# Nanobody edits against a Vibrionaceae four-helix bundle protein

The site on this Vibrionaceae four-helix bundle protein poses a problem of mixed chemistry. Acidic, basic and nonpolar side chains lie close together on two helices and their connecting loop, so a binder has to accommodate both charges while covering the greasy patches. All structures and outcomes here are computed, with each edit's effect judged from a predicted complex and never measured.

Target sequence: MEYEKLRVWQEAFALASQAYKAIGNCKDYSLKDQIRRSAVSVPSNIAEGEERETIKESVRFLYIAKGSCGELYTQLLLARDFGYLDKAISNSLLGKAKSVSKMIASLIKYRAGNVKEADATYCIDNKII

Starting nanobody: QVQLVESGGGLVQAGGSLRLSCTASGRTISNYEMAWFRQAPGKERDRVSAIGGITGYTWYHDSVKGRFTISRDNAKNTVYLQMNSLKPEDTAVYYCAADSPDNVGGNSDYEYWGQGTQVTVSS

Modelled complex:
């Protein structure tokens, strides 16, 4: 799929994979399930936005992905403070989630600027960010 | 800058108790995650217990659950490890570690470490 070429999707996919695996031994099943759902949602919403026909829909799904990234970051802060994760792993995951959030925000700004110029379809420039 | 000083180690018979203290200077550590580690000769350093800086939630390694209790006294800038029902397997150097909630990213382990206190449990 073409969205697999997007750096932000690749980083979100890696973050999701790493968070999913890191929490796997956690016995707090409620928080574990929440982390795993939020983690998967980030790359999933980026991918869905890329498959939409218009730039406006692409940006809408990027905002949803950014929201899921904020949920994941918050849940990882709890997992860290609860001591569920090795320190280096939790601090690394928090850093990656923050970086992915910034990358999503940058892509939103780029595409939102192009919405005013394009009126029918989403921007084809899907390799930046 | 944070300096951590452990105290309360020593020699104790199996089944006995000790309380370790870790006092911080340089900064208030009331919102820091605090942890106790131990390292026996020839072994890796292992996390024994932790207390969250934000929530105060306590975490224990399975090998010490029910025997060890971590606690915090913010007025004294001090963290404790109460060790009960001690076993020869608990013999190690015990280290206090601290990490700020702002330590986010890369390769971060705990930011600050004490020099350790020896605990020896005889049979």
């Amino acid at each position: 799929m073409e969205y697999e070429k997007l750096r932000v999707w690749q980083e979100a996919f890696a973050l999701a994979s790493q968070a999913y695996k890191a929490i796997g031994n956690c016995k707090d099943y409620s928080l574990k399930d929440q982390i795993r759902r939020s983690a998967v949602s980030v790359p999933s919403n980026i991918a869905e936005g890329e498959e939409r026909e218009t730039i406006k829909e692409s940006v809408r799904f990027l905002y949803i992905a950014k929201g899921s990234c904020g949920e994941l970051y918050t849940q990882l802060l709890l997992a860290r403070d609860f001591g569920y994760l090795d320190k280096a792993i939790s601090n690394s995951l928090l850093g990656k989630a923050k970086s992915v959030s910034k990358m999503i925000a940058s892509l939103i700004k780029y595409r939102a600027g192009n919405v005013k110029e394009a009126d029918a379809t989403y921007c084809i420039d899907n390799k930046i960010i | 800058q944070v300096q951590l000083v452990e105290s309360g180690g020593g020699l104790v018979q199996a089944g006995g108790s000790l309380r370790l203290s870790c006092t911080a200077s340089g900064r208030t550590i009331s919102n820091y995650e605090m942890a106790w580690f131990r390292q026996a000769p020839g072994k890796e350093r292992d996390r024994v217990s932790a207390i969250g800086g934000i929530t105060g939630y306590t975490w224990y390694h399975d090998s010490v659950k029910g025997r060890f209790t971590i606690s915090r006294d913010n007025a004294k800038n001090t963290v404790y490890l109460q060790m009960n029902s001690l076993k020869p397997e608990d013999t190690a150097v015990y280290y206090c570690a601290a990490d700020s909630p702002d330590n986010v990213g890369g390769n971060s382990d705990y930011e600050y470490w004490g020099q350790g206190t020896q605990v020896t449990v005889s049979s």

Residues are numbered sequentially along each chain, without an antibody numbering scheme. The nanobody's CDR2 loop lies against target Asp81, Phe82 and Gly83, while CDR3 reaches target Arg80, Lys87, Asn91 and Leu94. Each mutant is made from and compared with the working design, the best so far. Edited residues always belong to the binder.

## Gly53→Phe and Asp99→Phe

The backbone of Gly53 in CDR2 hydrogen-bonds to target Asp81. Asp99 in CDR3 forms a salt bridge with target Lys87 and a hydrogen bond with Asn91. Replacing both with phenylalanine is strongly disfavored by the calculation, and no reliable complex emerges. The lost charge pair and the added bulk are both plausible causes.

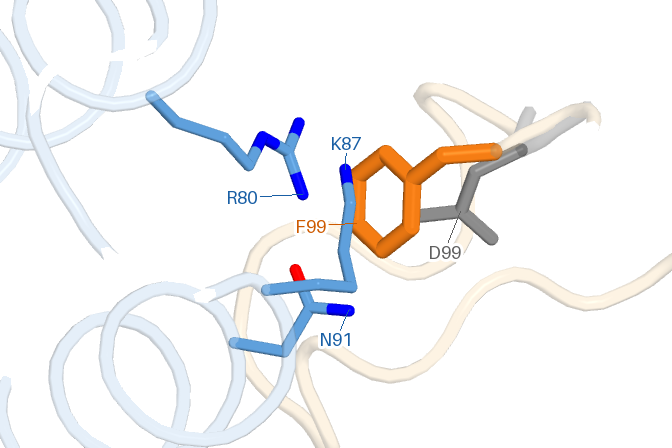
Asp99→Phe is laid onto the earlier pose near target Arg80, Lys87 and Asn91, with the old side chain gray, the new one orange and target residues blue. Dashes in these pictures mark polar contacts in a single prediction; the text counts only contacts that most of the models share.

## Ile54→His and Asp109→Lys

Ile54 in CDR2 rests against target Asp81 and hydrogen-bonds to it through the backbone, while Asp109 in CDR3 only grazes target Lys87. The mutant is a much poorer predicted binder, with an uncertain placement. Lys109 may repel the target lysine, but the two edits cannot be separated here.

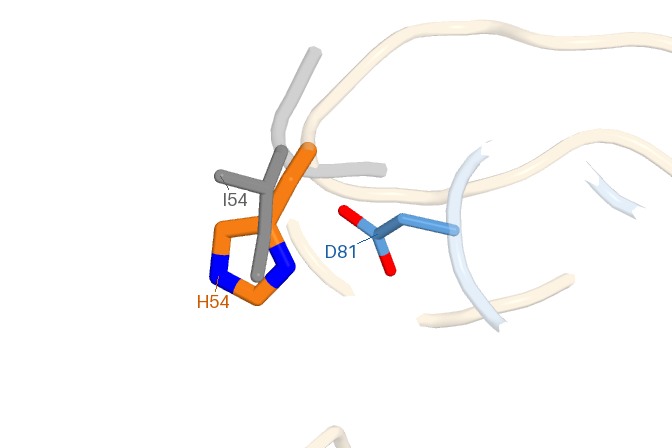
Ile54→His is shown beside target Asp81.

## Asp99→Lys

This edit reverses the charge of a residue that pairs with target Lys87 and hydrogen-bonds to Asn91. It is predicted to weaken binding greatly. No dependable pose remains, probably because the salt bridge is lost and like charges now meet.

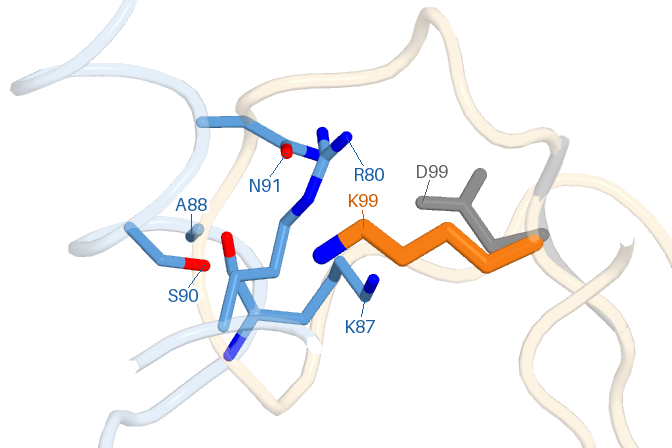
Asp99→Lys is overlaid on the earlier pose near target Arg80, Lys87, Ala88, Ser90 and Asn91.

## Asp109→Ile

A branched hydrocarbon replaces the aspartate that brushes target Lys87. The calculation strongly disfavors it and cannot place the nanobody with confidence. So slight a contact does not explain the result, though the aspartate may help shape CDR3 or offset nearby positive charge.

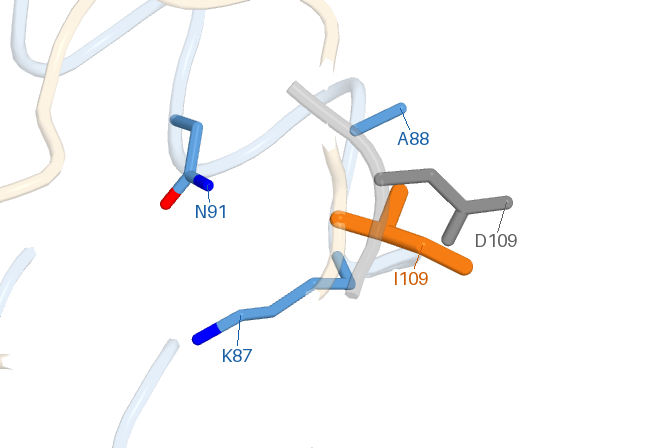
Asp109→Ile is shown with target Lys87, Ala88 and Asn91.

## Ser108→Lys

Ser108 in CDR3 lies against target Asn91 and hydrogen-bonds to it through the backbone. The lysine mutant is a better predicted binder and becomes the working design.

Lys108 keeps the backbone bond but no longer packs against the asparagine. Elsewhere, the backbone of binder Gly106 gains a hydrogen bond to target Ser92, and binder Trp59 loses one to target Gly83. The lysine forms no salt bridge with the target, so the benefit may come from a small adjustment of the loop.

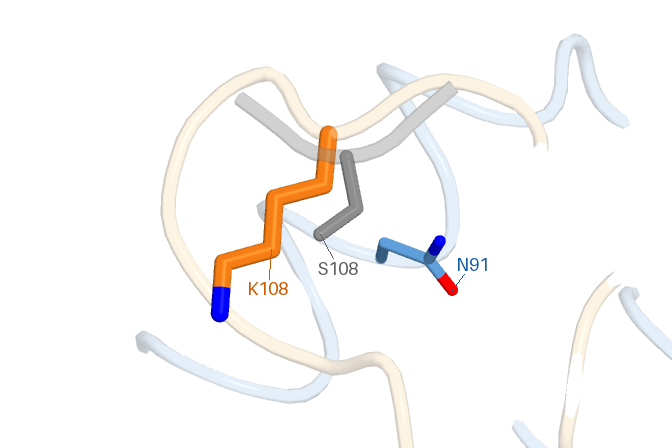
Ser108→Lys is shown next to target Asn91.

## Val104→Phe

Val104 in CDR3 makes a nonpolar contact with target Leu94. Phenylalanine is predicted to weaken binding sharply. The complex is no longer well defined, which suggests that a rigid ring is too large for this spot on the helix.

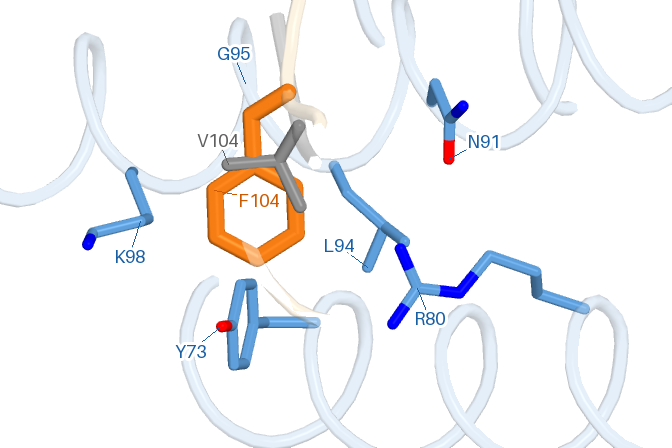
Val104→Phe is shown among target Tyr73, Arg80, Asn91, Leu94, Gly95 and Lys98.

## Tyr110→Trp

Tyr110 in CDR3 leans on target Lys87. Tryptophan is favored by the calculation and joins Lys108 in the working design. It keeps that contact, although the backbone bond between binder Gly106 and target Ser92 disappears. The broader ring probably covers the lysine's hydrocarbon chain better and may also attract its positive charge.

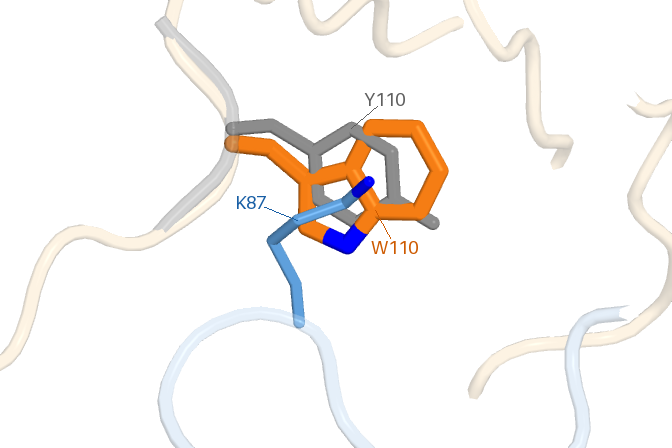
Tyr110→Trp is shown against target Lys87.

## Tyr57→Ile

Tyr57 in CDR2 sits against target Phe82. The isoleucine mutant is a poorer predicted binder. It still reaches the phenylalanine, but a flat aromatic side chain probably matches that ring better than a short, branched one.

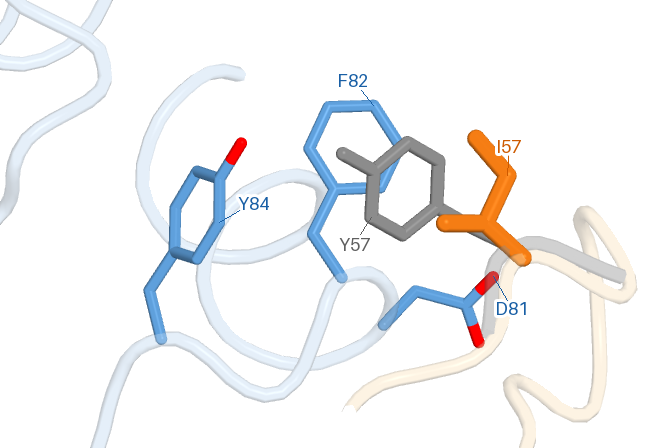
Tyr57→Ile is shown near target Asp81, Phe82 and Tyr84.

## Ile54→Met and Val104→Ile

In the working design, Ile54 holds target Asp81 only through a backbone hydrogen bond, and Val104 touches target Leu94. Together the edits are predicted to strengthen binding, and both are carried forward.

Met54 keeps the backbone bond and also packs against the aspartate, while Ile104 stays on the leucine. Flexible methionine may settle more easily onto the surface, and isoleucine adds one carbon without the bulk of a ring. Neither edit can be credited alone.

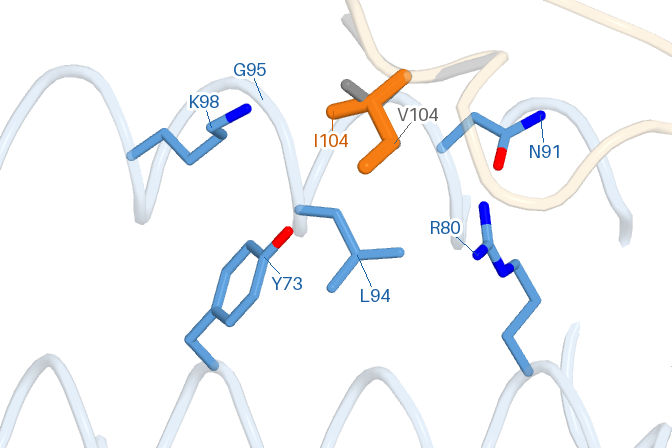
Val104→Ile is shown among target Tyr73, Arg80, Asn91, Leu94, Gly95 and Lys98.

## Gly52→Glu and Gly56→Ser

Both CDR2 glycines make only glancing contact with target Asp81. The double mutant is heavily disfavored by the calculation and has no trustworthy pose. Glu52 may repel the target aspartate, or either side chain may disturb a turn that depends on glycine.

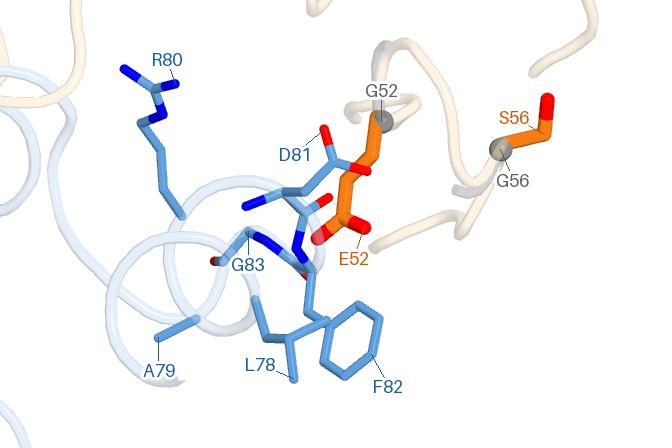
Gly52→Glu and Gly56→Ser are laid onto the earlier pose beside target residues Leu78 through Gly83.

## Pro101→Asp

The backbone of Pro101 in CDR3 hydrogen-bonds to target Arg80. Aspartate here gives a far poorer predicted binder, whose position on the target is unresolved. Although an acid could in principle pair with the arginine, the proline ring may be needed to hold the loop in shape.

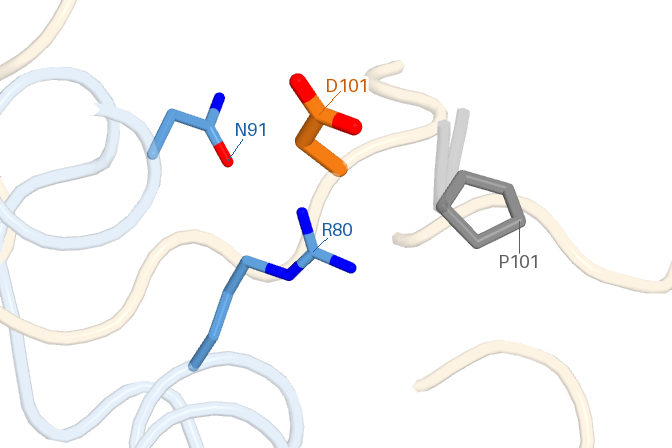
Pro101→Asp is overlaid on the earlier pose near target Arg80 and Asn91.

## Gly53→Asn

Gly53 contributes a backbone hydrogen bond to target Asp81. Asparagine is predicted to weaken binding.

That bond survives, and binder Gly106 regains its bond to target Ser92. However, binder Thr55 loses contact with target Phe82, and binder Gly105 loses a backbone bond to Ser92. A side chain at position 53 seems to nudge both loops out of their earlier fit.

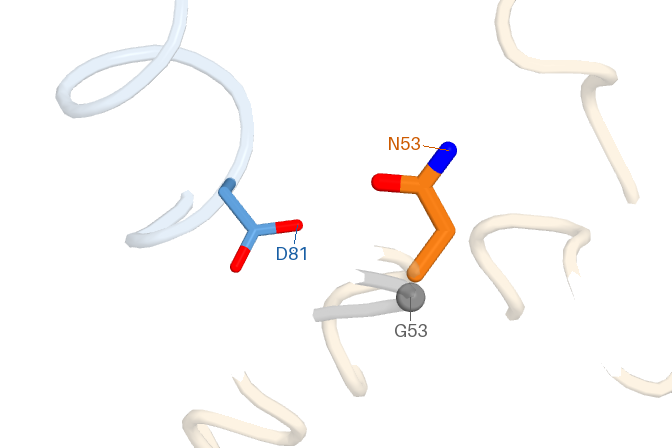
Gly53→Asn is shown beside target Asp81.

## Asn103→Leu and Asp109→Gly

The backbone of Asn103 in CDR3 hydrogen-bonds to target Asn91, and Asp109 now rests on target Ala88. The calculation strongly disfavors the pair and finds no convincing complex. Either edit could unsettle CDR3, although the earlier isoleucine mutant suggests that losing Asp109 may be enough.

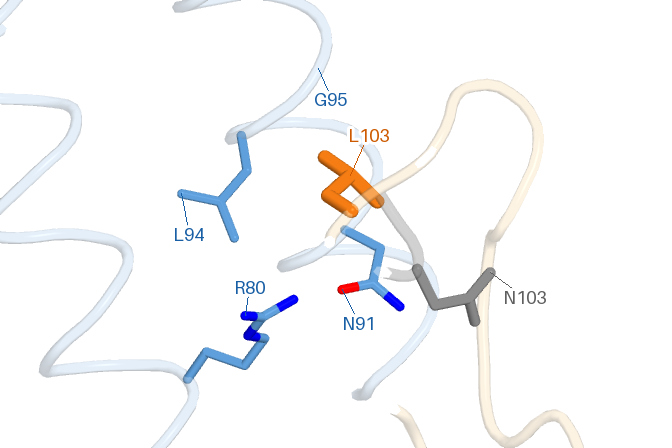
Asn103→Leu is laid onto the earlier pose near target Arg80, Asn91, Leu94 and Gly95.

## Glu33→Asp and Gly105→Val

Glu33 in CDR1 forms a salt bridge with target Lys87. Gly105 in CDR3 makes backbone-to-backbone hydrogen bonds with target Asn91 and Ser92. The mutant is a much poorer predicted binder.

The nanobody shifts, leaving Asp33 just brushing target Arg7 and Val105 without a stable contact. Binder Met54 and Thr55 also stop packing against target Asp81 and Phe82, respectively. The shorter acid may fail to reach the lysine, or the valine may crowd the helix.

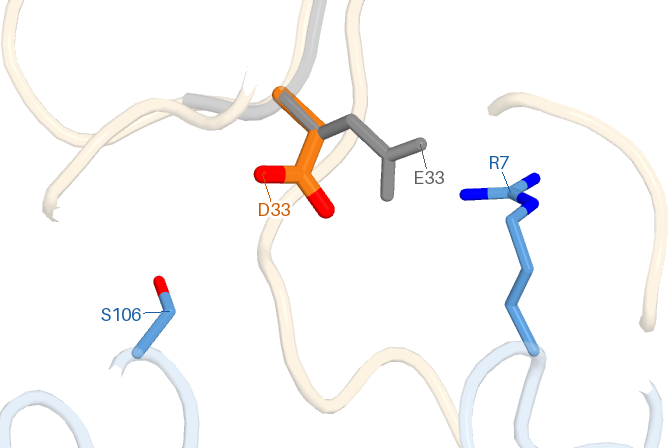
Glu33→Asp is shown near target Arg7 and Ser106, with the old binder laid onto the new pose.

## Gly105→Pro

Here the glycine bonded to the backbone of target Asn91 and Ser92 is replaced alone. Proline is predicted to weaken binding severely.

The pose moves again, Pro105 makes no lasting contact, and the binder's framework residue Arg47 stops packing against target Gly83. Proline lacks a backbone NH and, like valine, adds bulk. Both mutants are consistent with glycine allowing the two backbones to approach closely.

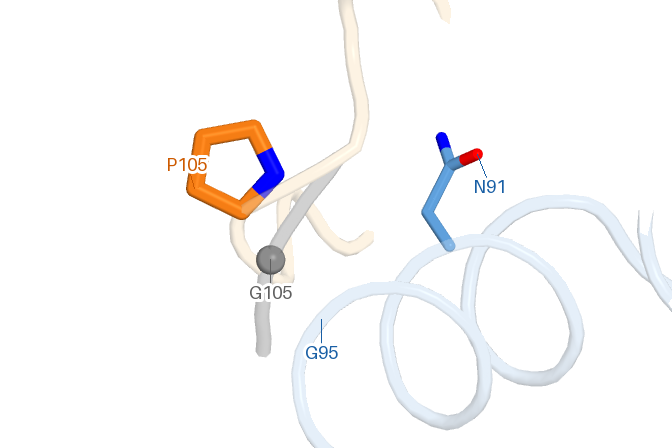
Gly105→Pro is shown near target Asn91 and Gly95.

## Asp109→Tyr

An aromatic ring replaces the aspartate lying against target Ala88. The mutant is strongly disfavored by the calculation, with no reliable pose. Lysine, isoleucine, glycine and tyrosine at this position all appear in mutants with this result, which points to a need for the aspartate's charge or loop-shaping role more than a simple size limit.

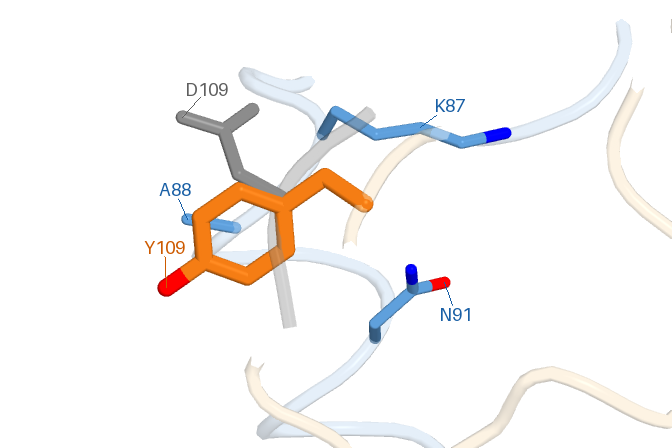
Asp109→Tyr is shown with target Lys87, Ala88 and Asn91.

## Asp99→His and Pro101→Phe

Asp99 engages target Lys87 and Asn91, while the backbone of Pro101 bonds to target Arg80. Changing both yields a far poorer predicted binder that cannot be placed with confidence. The salt bridge and the proline's constraint are removed together, and the earlier single edits suggest that either loss could suffice.

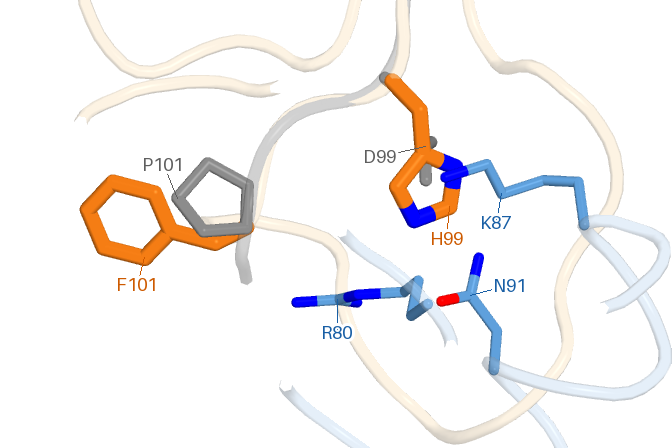
Asp99→His and Pro101→Phe are overlaid on the earlier pose near target Arg80, Lys87 and Asn91.

## Thr55→Ala

Thr55 in CDR2 hydrogen-bonds to target Asp81 through both backbone and side chain, and packs against it and Phe82. Alanine is predicted to weaken binding greatly, and no well-defined complex remains. The likely cause is the loss of a hydroxyl suited to the carboxylate, along with some nonpolar contact.

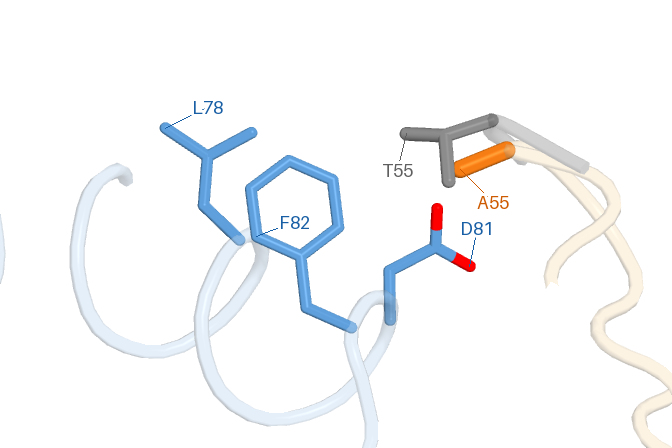
Thr55→Ala is shown near target Leu78, Asp81 and Phe82.

## The final design

The best design overall carries Ile54→Met, Val104→Ile, Ser108→Lys and Tyr110→Trp. It is a far better predicted binder than the starting nanobody, and its interface is modelled with confidence.

Final sequence: QVQLVESGGGLVQAGGSLRLSCTASGRTISNYEMAWFRQAPGKERDRVSAIGGMTGYTWYHDSVKGRFTISRDNAKNTVYLQMNSLKPEDTAVYYCAADSPDNIGGNKDWEYWGQGTQVTVSS

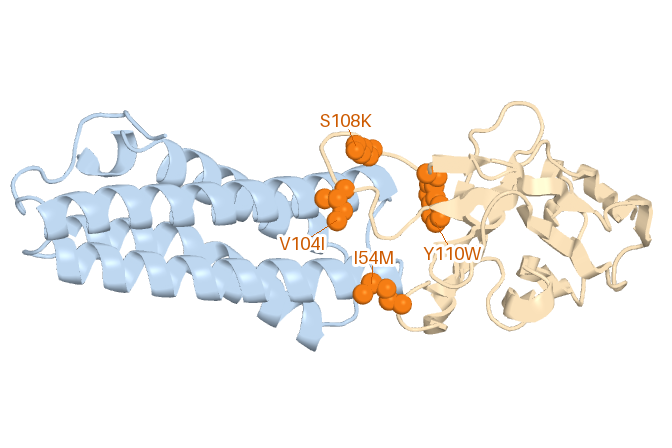
The whole final complex is shown with the target pale blue, the binder pale orange and the side chains that differ from the start as orange spheres.

## What this target wants from a binder

At target Asp81 and Phe82, the predictions favor backbone hydrogen bonds from binder positions 53 to 55, with glycine at 53, threonine at 55 and an aromatic ring at 57. At target Lys87, they favor acidic partners and a broad ring, supplied by binder Glu33, Asp99 and Trp110, with Asp109 kept nearby. Binder Glu33 is never varied alone, so its importance is less certain.

Around target Arg80, Asn91 and Ser92, the calculation favors a CDR3 that hydrogen-bonds through its backbone, with Pro101 and Gly105 retained and lysine at 108. Target Leu94 suits a medium aliphatic side chain at binder position 104, where isoleucine is favored in combination with Met54.

The predictions argue against replacing binder Asp99 or Asp109, removing the Thr55 hydroxyl, adding side chains at Gly53 or Gly105, or placing a bulky ring at position 104.